Student: How does an antibody grip a largely helical surface where lysines, arginines and glutamates crowd around hydrophobic side chains? That is the problem posed by this site on a bacterial RelE/ParE family toxin of a type II toxin-antitoxin system.

The target is: MKIIYKDTFVERFEKQLKYIAKNNPKSARKLKSELLQRIKSIPENPYLFRKSIYFENDSIRDLVHKGYTIVFRIHENQIELFGFIRFQEKPTD

The starting Fv is: VH: QVQLQQSAAELARPGASVKMSCKASGYTFTGDEFHWVKQRPGQGLEWIGYISTYNGYKEYNQNFKDKTTLTADKSSSTAYMQLNSLTSEDSAVYYCAREDFVDDFEYWGQGTLVTVSA VL: DIVLTQSPASLAVSLGQRATISCRASESLTDDGVYFLNWFQQTPGQPPKLLIYGASILASGVPARFSGSGSGTDFSLNIHPMEEDDTAMYFCQQYFDDPFTFGGGTKLEIK

Backbone model:
């Protein structure tokens, strides 16, 4: 299966990595490596991931990692990553 | 298609300084990190440090902190490395590189040869 | 500094056979199932080319005859089947901690 990275995922992911890297470049590199390695595991068994809580579609699944959710679609011979969501939205500043 | 274009080879005398450049083209550079790597003839690869063109943050390998100065120009997407107080030990090829795993791309410049001779 | 020790320093392999290159780290490069090791190929007069990241993940455009494995402190690069174009220097590199470091390299040749 081929992995497709949609702009809506890439832009949000890069924005979060840049935000972390302002004060902690090592943590940004670690998060990037963790998420990419987990993304590469999706094609092994994409239906083991939970049905997305954001869509009513059995082909849309969630990868959850450390307070982040990656939303992807299973389509023919492709895995399409199109969403990136952060659960912790508590303003402190 | 991302490309890293490095400046031309340098011939210098001991005690002098040289400044080389690495210009990125073909992609958005906000938050980009440029790494610098030294390779002497017949020797392995040695990481010098990196600089972010996004916010100017930089990190040096301790062995190069007094030898090198990293700077960047965000508007031209160009990173610079200056080598100070040159000795024969500084004769090497110097690469710039960008590590980016989101799109499975890794980019290296063609290298800048520095030759230090009396 | 994390020291990477590659072995062998030089290796000759017949066409179509398997080449195996080892990289041993002085500290673990694994954290929470994430691996912080890259493999690079370098032909003379050219910059390094990324082959493998995260210990085992093929970089884009790299042939499937290349594979990486390992965890903790012990990592391997495999090339099978060996082809003429695979004659090059090979380096492992860690990005677990600063400063990033490279292995001493392995020269791979056709026997």
């Amino acid at each position: 299966m081929k992995i497709i990275y949609k702009d809506t995922f890439v832009e949000r992911f890069e924005k979060q990595l840049k935000y972390i890297a302002k004060n902690n470049p090592k943590s940004a590199r670690k998060l990037k490596s963790e998420l990419l390695q987990r993304i590469k595991s999706i094609p092994e068994n994409p239906y083991l991931f939970r049905k997305s809580i954001y869509f009513e579609n059995d082909s849309i699944r969630d990868l959850v990692h450390k307070g982040y959710t990656i939303v992807f679609r299973i389509h023919e011979n492709q895995i399409e990553l199109f969403g990136f969501i952060r659960f912790q939205e508590k303003p402190t500043d | 298609q991302v490309q890293l274009q490095q400046s031309a080879a340098e011939l210098a005398r001991p005690g002098a300084s040289v400044k080389m450049s690495c210009k990125a083209s073909g992609y958005t550079f906000t938050g980009d990190e440029f790494h610098w790597v030294k390779q002497r003839p017949g020797q392995g690869l040695e990481w010098i440090g990196y600089i972010s063109t996004y916010n100017g943050y930089k990190e040096y390998n301790q062995n190069f902190k007094d030898k090198t100065t990293l700077t960047a120009d965000k508007s031209s997407s160009t990173a610079y490395m200056q080598l100070n107080s040159l000795t024969s030990e500084d004769s090497a090829v110097y690469y710039c590189a960008r590590e980016d795993f989101v799109d499975d791309f890794e980019y290296w410049g063609q290298g800048t040869l520095v030759t230090v001779s009396a | 500094d994390i020291v990477l020790t590659q072995s062998p320093a030089s290796l000759a392999v017949s066409l179509g056979q398997r080449a195996t290159i080892s990289c041993r780290a002085s500290e673990s490069l694994t954290d929470d199932g994430v691996y912080f090791l890259n493999w690079f190929q370098q032909t003379p007069g050219q910059p390094p080319k990324l082959l493998i990241y995260g210990a085992s993940i093929l970089a884009s455009g790299v042939p499937a005859r290349f594979s990486g494995s390992g965890s903790g402190t012990d990592f391997s690069l495999n090339i099978h089947p060996m082809e003429e174009d695979d004659t090059a220097m090979y380096f492992c590199q860690q990005y677990f901690d600063d400063p990033f470091t490279f292995g001493g390299g392995t020269k791979l040749e056709i026997k």

Tutor: It has to accommodate both the charges and the nonpolar surface between them. The structures and outcomes here are all model predictions, untested by experiment. Binder residues carry HC or LC, for heavy or light chain, and are numbered sequentially along each; unlabelled residues are the target's. Each round is compared with the parent, the best design so far.

Student: What does HC D100E with LC F36L do?

Tutor: The modelled interface deteriorates. In the parent, HC D100 only grazes K32, while LC F36 rests against K30 and S33. The variant has no reliable pose, so its contacts cannot tell us why.

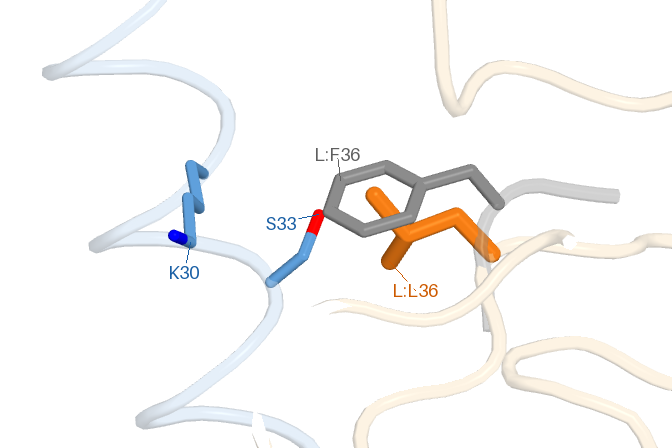
LC F36L beside target K30 and S33, with the old side chain gray, the new one orange and target residues blue. Here and below, any dashes link polar atoms that lie close in one sampled model; the text counts only contacts that most of the models share.

Student: And HC V102L with LC V34F?

Tutor: That pair is predicted to boost binding greatly, and becomes the parent. In CDR-H3, HC L102 packs against Y5 and V10, where valine hardly reached the target. In CDR-L1, LC F34 keeps valine's contacts with E34 and Q37 and extends to R38 and H65. LC Y95 also gains a hydrogen bond to S33. Both larger side chains plausibly cover unused surface, though their contributions cannot be separated.

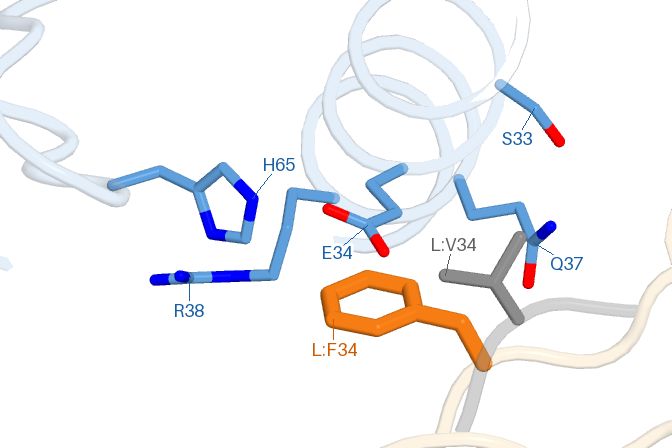
LC V34F with target S33, E34, Q37, R38 and H65.

Student: What about HC F101M with LC F34Q?

Tutor: It is computed to be strongly unfavorable. The swaps remove the ring lying on K32 and L36 and the one spanning E34 to H65. Flexible replacements may fit less snugly, but no trustworthy pose emerges to show it.

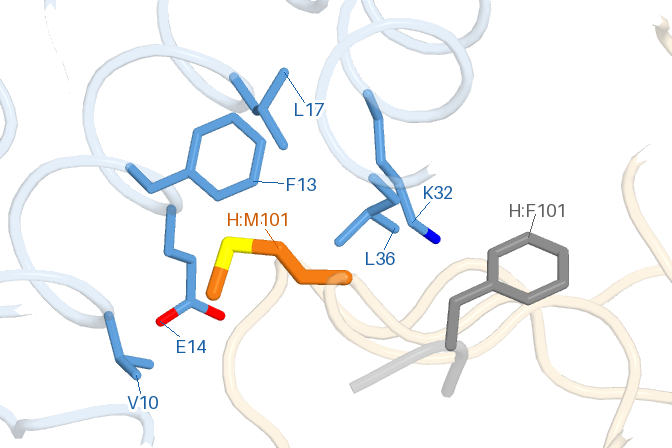
HC F101M laid onto the parent's pose, with target F13, K32 and L36.

Student: How does LC D31E/F34L fare?

Tutor: Predicted binding diminishes. LC E31 retains aspartate's salt bridge to K30 and its uneasy proximity to E34. LC L34 no longer reaches H65, and LC Y95 loses its hydrogen bond to S33. New salt bridges to K26 and K66 apparently do not compensate.

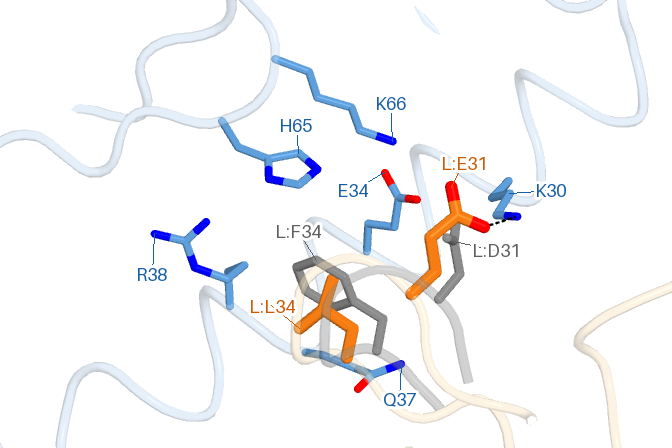
LC D31E/F34L with target K30, E34, R38 and H65.

Student: What happens with LC F36H/Y95L?

Tutor: The modelled interface deteriorates. LC H36 merely brushes S33, giving up the packing on K30. LC L95 has no hydroxyl to bond with S33 and makes no lasting contact. Heavy-chain contacts shift too, so the cost may extend beyond these residues.

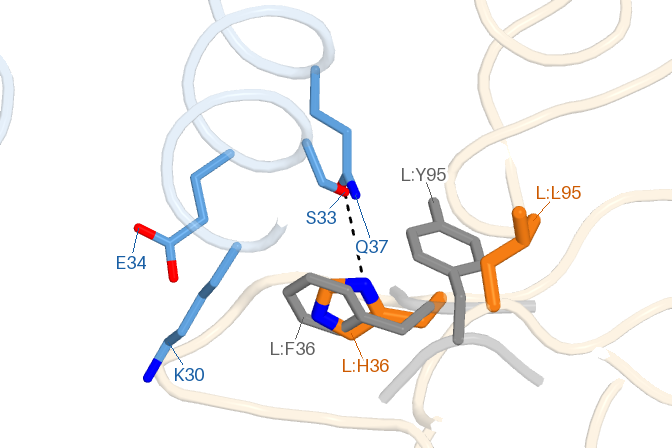
LC F36H/Y95L with target K30 and S33.

Student: And HC Y50W with LC F34W?

Tutor: They are predicted to diminish binding sharply. HC Y50 scarcely meets P25 in the parent, whereas LC F34 is already well seated. Tryptophan could be too bulky at either place, but without a dependable pose that is conjecture.

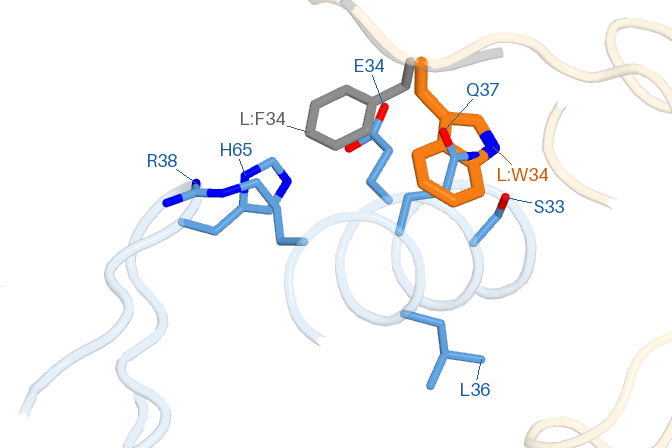
LC F34W laid onto the parent's pose, with target E34, Q37, R38 and H65.

Student: What comes of HC Y54H/F101P?

Tutor: Predicted binding is essentially unchanged, and the parent stays. HC H54 loses tyrosine's packing on K18, HC P101 only skims K32, L36 and nearby residues, and HC D104 loses its salt bridge to K40. HC D100 gains a backbone hydrogen bond to K32, but the contacts do not really explain the tolerance.

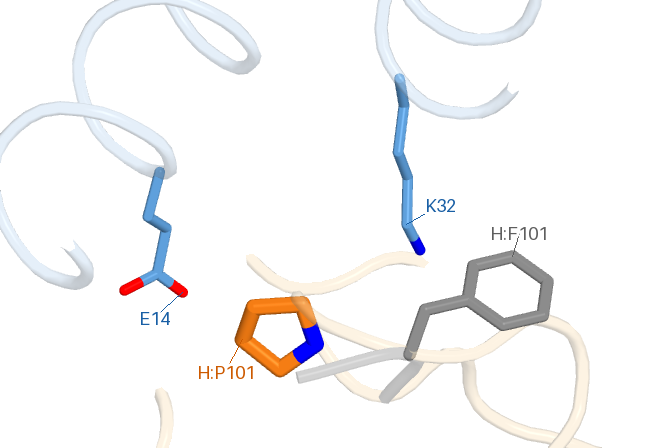
HC F101P with target E14 and K32, the parent laid onto the new pose.

Student: How about HC G31Y with LC F96Y?

Tutor: The modelled interface improves greatly, making this the parent. HC G31, in CDR-H1, hardly touched E14; tyrosine now nestles against L17, K18, A28 and K32. Lysine's hydrocarbon stem offers a ring useful packing surface. HC T30 also gains a hydrogen bond to E14. LC residue 96 makes no steady contact before or after, so HC Y31 is the likelier contributor, although it is not isolated.

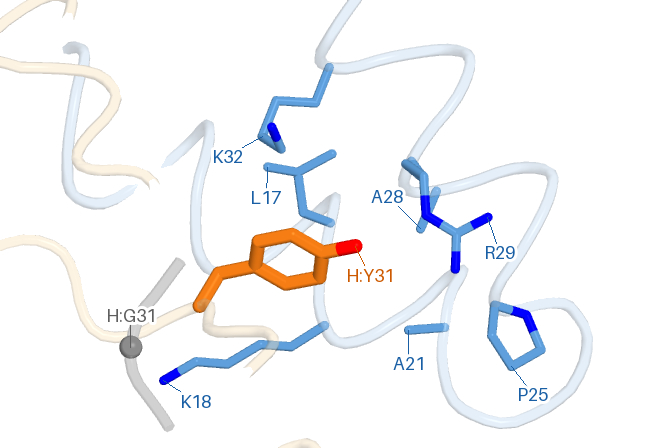
HC G31Y with target L17, K18, A28 and K32.

Student: What does HC Y57M with LC F34D give?

Tutor: A steep drop in predicted binding. HC M57 still packs on P25. LC D34 forms a salt bridge with R38, but sits beside the equally negative E34 and gives up Q37 and H65. Repulsion and lost coverage may outweigh the new charge pair.

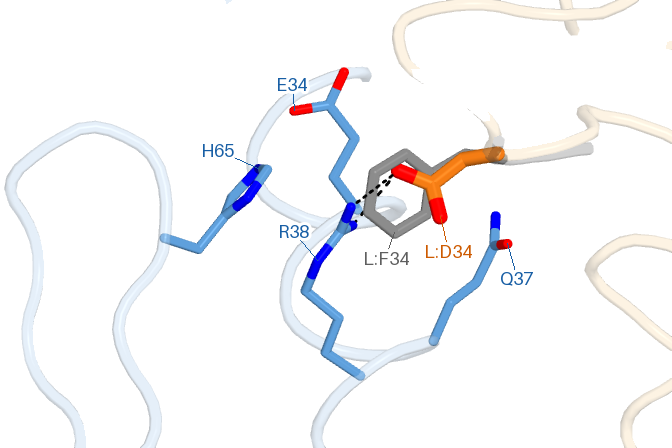
LC F34D with target E34, Q37, R38 and H65.

Student: And HC F101V with LC F34A?

Tutor: These are computed to be unfavorable. HC V101 keeps F13 but trades Y5, K32 and L36 for E14 and L17, while LC A34 reaches only E34. The K40 salt bridge and S33 hydrogen bond also disappear, suggesting a shifted fit.

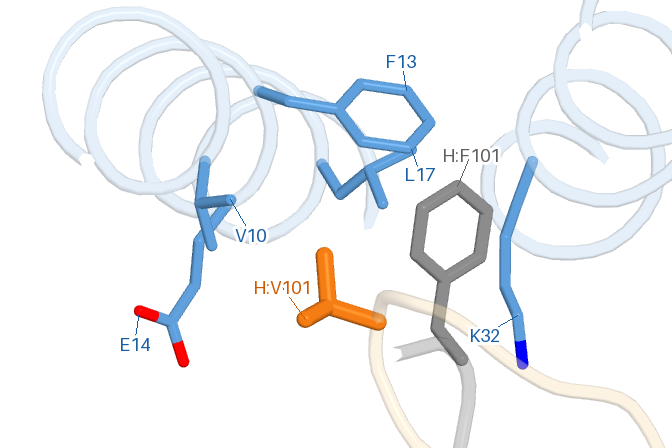
HC F101V with target F13, E14, L17 and K32, the parent laid onto the new pose.

Student: What about HC Y50F with LC G54K?

Tutor: The modelled interface deteriorates badly. In this parent HC Y50 hydrogen-bonds to R29, which phenylalanine's side chain cannot do. LC K54 packs on Q37, which glycine only grazed, but LC I57 loses Q37 and K40, and the K40 salt bridge goes. The lysine may crowd its neighbors while adding positive charge near a basic surface.

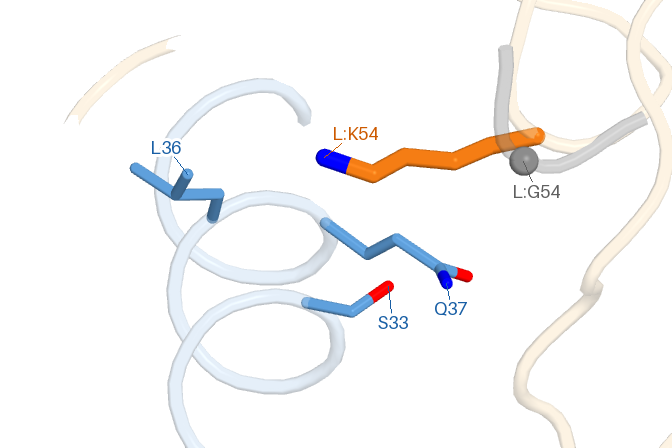
LC G54K with target S33, L36 and Q37.

Student: How does LC D32S/F100K turn out?

Tutor: It is predicted to diminish binding severely. LC D32 paired with K66 and LC F100 lay against R29; neither replacement holds a contact. The pair removes an acid and puts a positive charge near arginine, probably a poor match for this site.

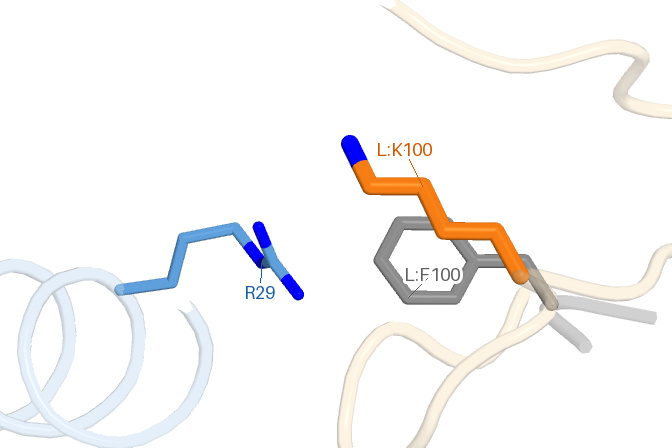
LC F100K with target R29.

Student: And HC Y31T/E99W?

Tutor: The computed effect is highly unfavorable. HC T31 only skims the patch that tyrosine filled. HC W99 makes a backbone hydrogen bond to K32 but forfeits glutamate's salt bridge to it. K32 thus loses both a ring along its stem and a countercharge, a plausible cause.

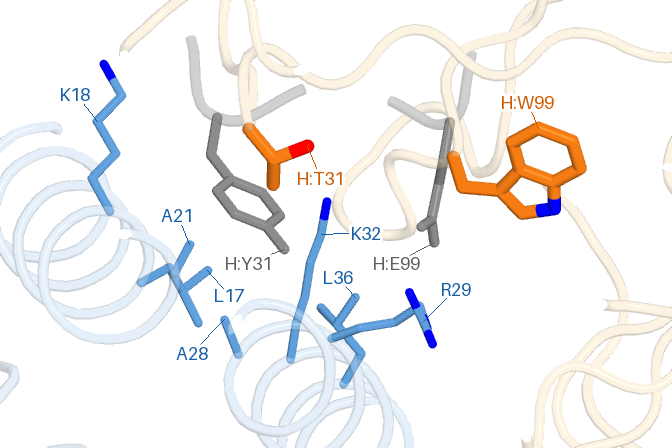
HC Y31T/E99W with target L17, K18, A28 and K32.

Student: What happens with HC E33D and LC F34W?

Tutor: Predicted binding diminishes greatly. HC D33 loses glutamate's salt bridge to R29, presumably because it is shorter. LC W34 touches the same residues as phenylalanine, yet salt bridges to K30 and K40 vanish elsewhere. The larger ring may disturb the fit, though the acid swap could also be responsible.

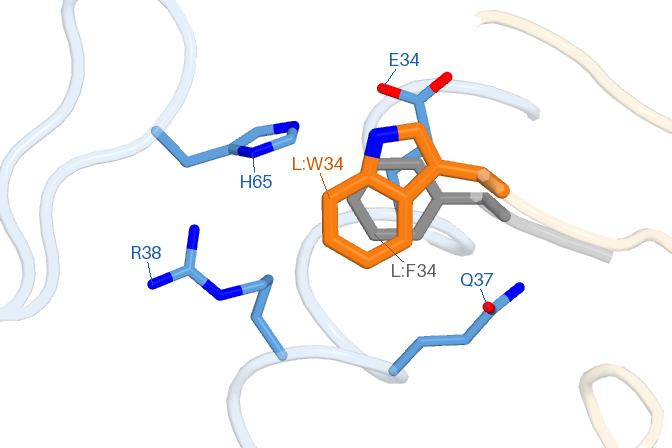
LC F34W with target E34, Q37, R38 and H65.

Student: What about HC F29Y with LC F34A?

Tutor: The modelled interface holds about level, so the parent remains. HC Y29 keeps V10 but loses F13, E14 and L17, and LC A34 again reaches only E34. Extra contacts from HC Y31 to E14 and HC E99 to K32 hardly explain this. Evidently a ring at LC 34 is not always required.

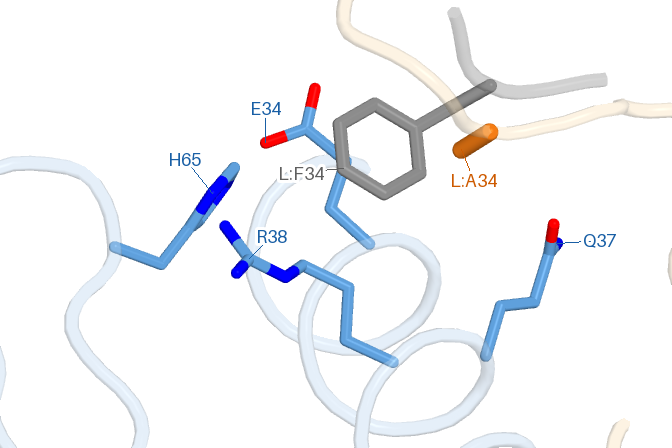
LC F34A with target E34, Q37, R38 and H65.

Student: How do HC Y31D and LC I57E fare?

Tutor: They are computed to be very unfavorable. HC D31 retains only K18 from tyrosine's patch, and LC E57 keeps K40 but loses Q37. Neither forms a salt bridge, so these acids seem to sacrifice packing for little return.

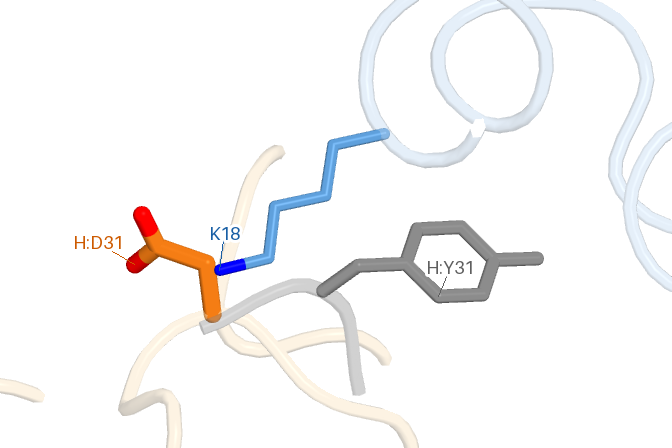
HC Y31D with target K18, the parent laid onto the new pose.

Student: And HC F101Y with LC D31N?

Tutor: The modelled interface deteriorates sharply. HC Y101 keeps K32 but loses Y5, F13 and L36, perhaps because its hydroxyl suits that nonpolar patch poorly. LC N31 turns the repulsion with E34 into a hydrogen bond, but surrenders the salt bridge to K30.

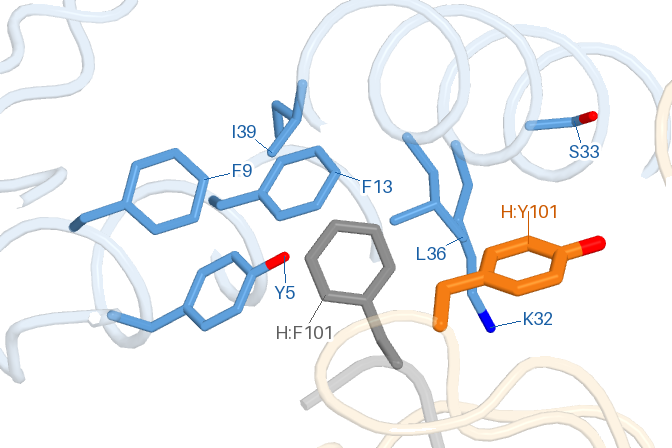
HC F101Y with target Y5, F13, K32 and L36.

Student: What does HC E99D/D104Q do?

Tutor: It is predicted to diminish binding. HC D99 still pairs with K32, but neutral HC Q104 leaves K40 and only brushes K32 and S33, while HC L102 slips off V10. The K40 bridge also vanishes in the rounds with little change, so its loss is probably not the whole explanation.

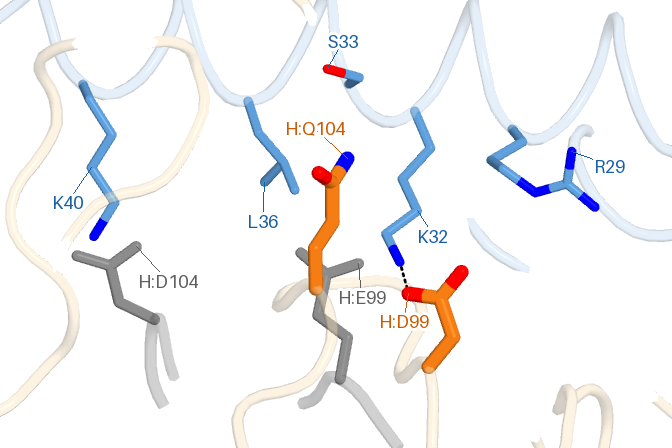
HC E99D/D104Q with target K32, S33 and K40.

Student: Which design is best overall?

Tutor: The one carrying HC G31Y/V102L and LC V34F/F96Y. Its interface is confidently modelled, and it is predicted to bind far better than the starting Fv.

Its sequence is: VH: QVQLQQSAAELARPGASVKMSCKASGYTFTYDEFHWVKQRPGQGLEWIGYISTYNGYKEYNQNFKDKTTLTADKSSSTAYMQLNSLTSEDSAVYYCAREDFLDDFEYWGQGTLVTVSA VL: DIVLTQSPASLAVSLGQRATISCRASESLTDDGFYFLNWFQQTPGQPPKLLIYGASILASGVPARFSGSGSGTDFSLNIHPMEEDDTAMYFCQQYYDDPFTFGGGTKLEIK

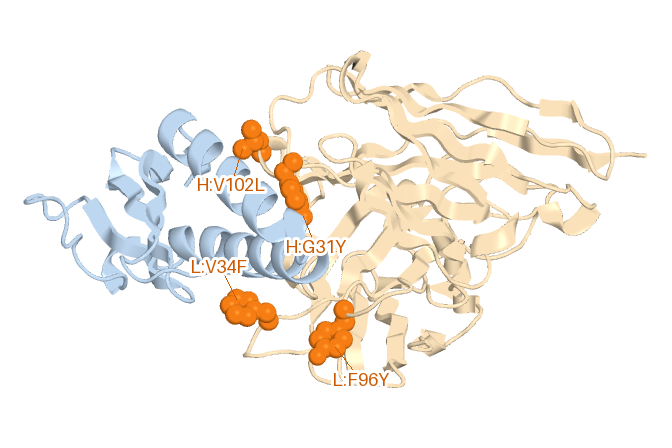
The final complex, with the target pale blue, the binder pale orange and side chains that differ from the start as orange spheres.

Student: So what does this target want from a binder?

Tutor: The predictions favor nonpolar packing supported by well-placed acids, though paired swaps leave individual roles uncertain. They favor tyrosine at HC 31 against L17, K18, A28 and K32, leucine at HC 102 on Y5 and V10, and phenylalanine at LC 34 across E34, Q37, R38 and H65. HC F29 and HC F101 cover the patch around F13, although these and LC F34 can be replaced in some combinations.

Around that packing, they favor keeping HC E33, HC Y50, LC D98 and LC F100 at R29, HC E99 at K32, LC D31 at K30, LC D32 at K66, HC D104 and LC I57 at K40, and LC Y95's hydroxyl at S33. They argue against adding lysines near this basic surface, enlarging LC 34 to tryptophan, shortening HC E33, and trading a well-packed side chain for an acid merely because a positive charge lies nearby.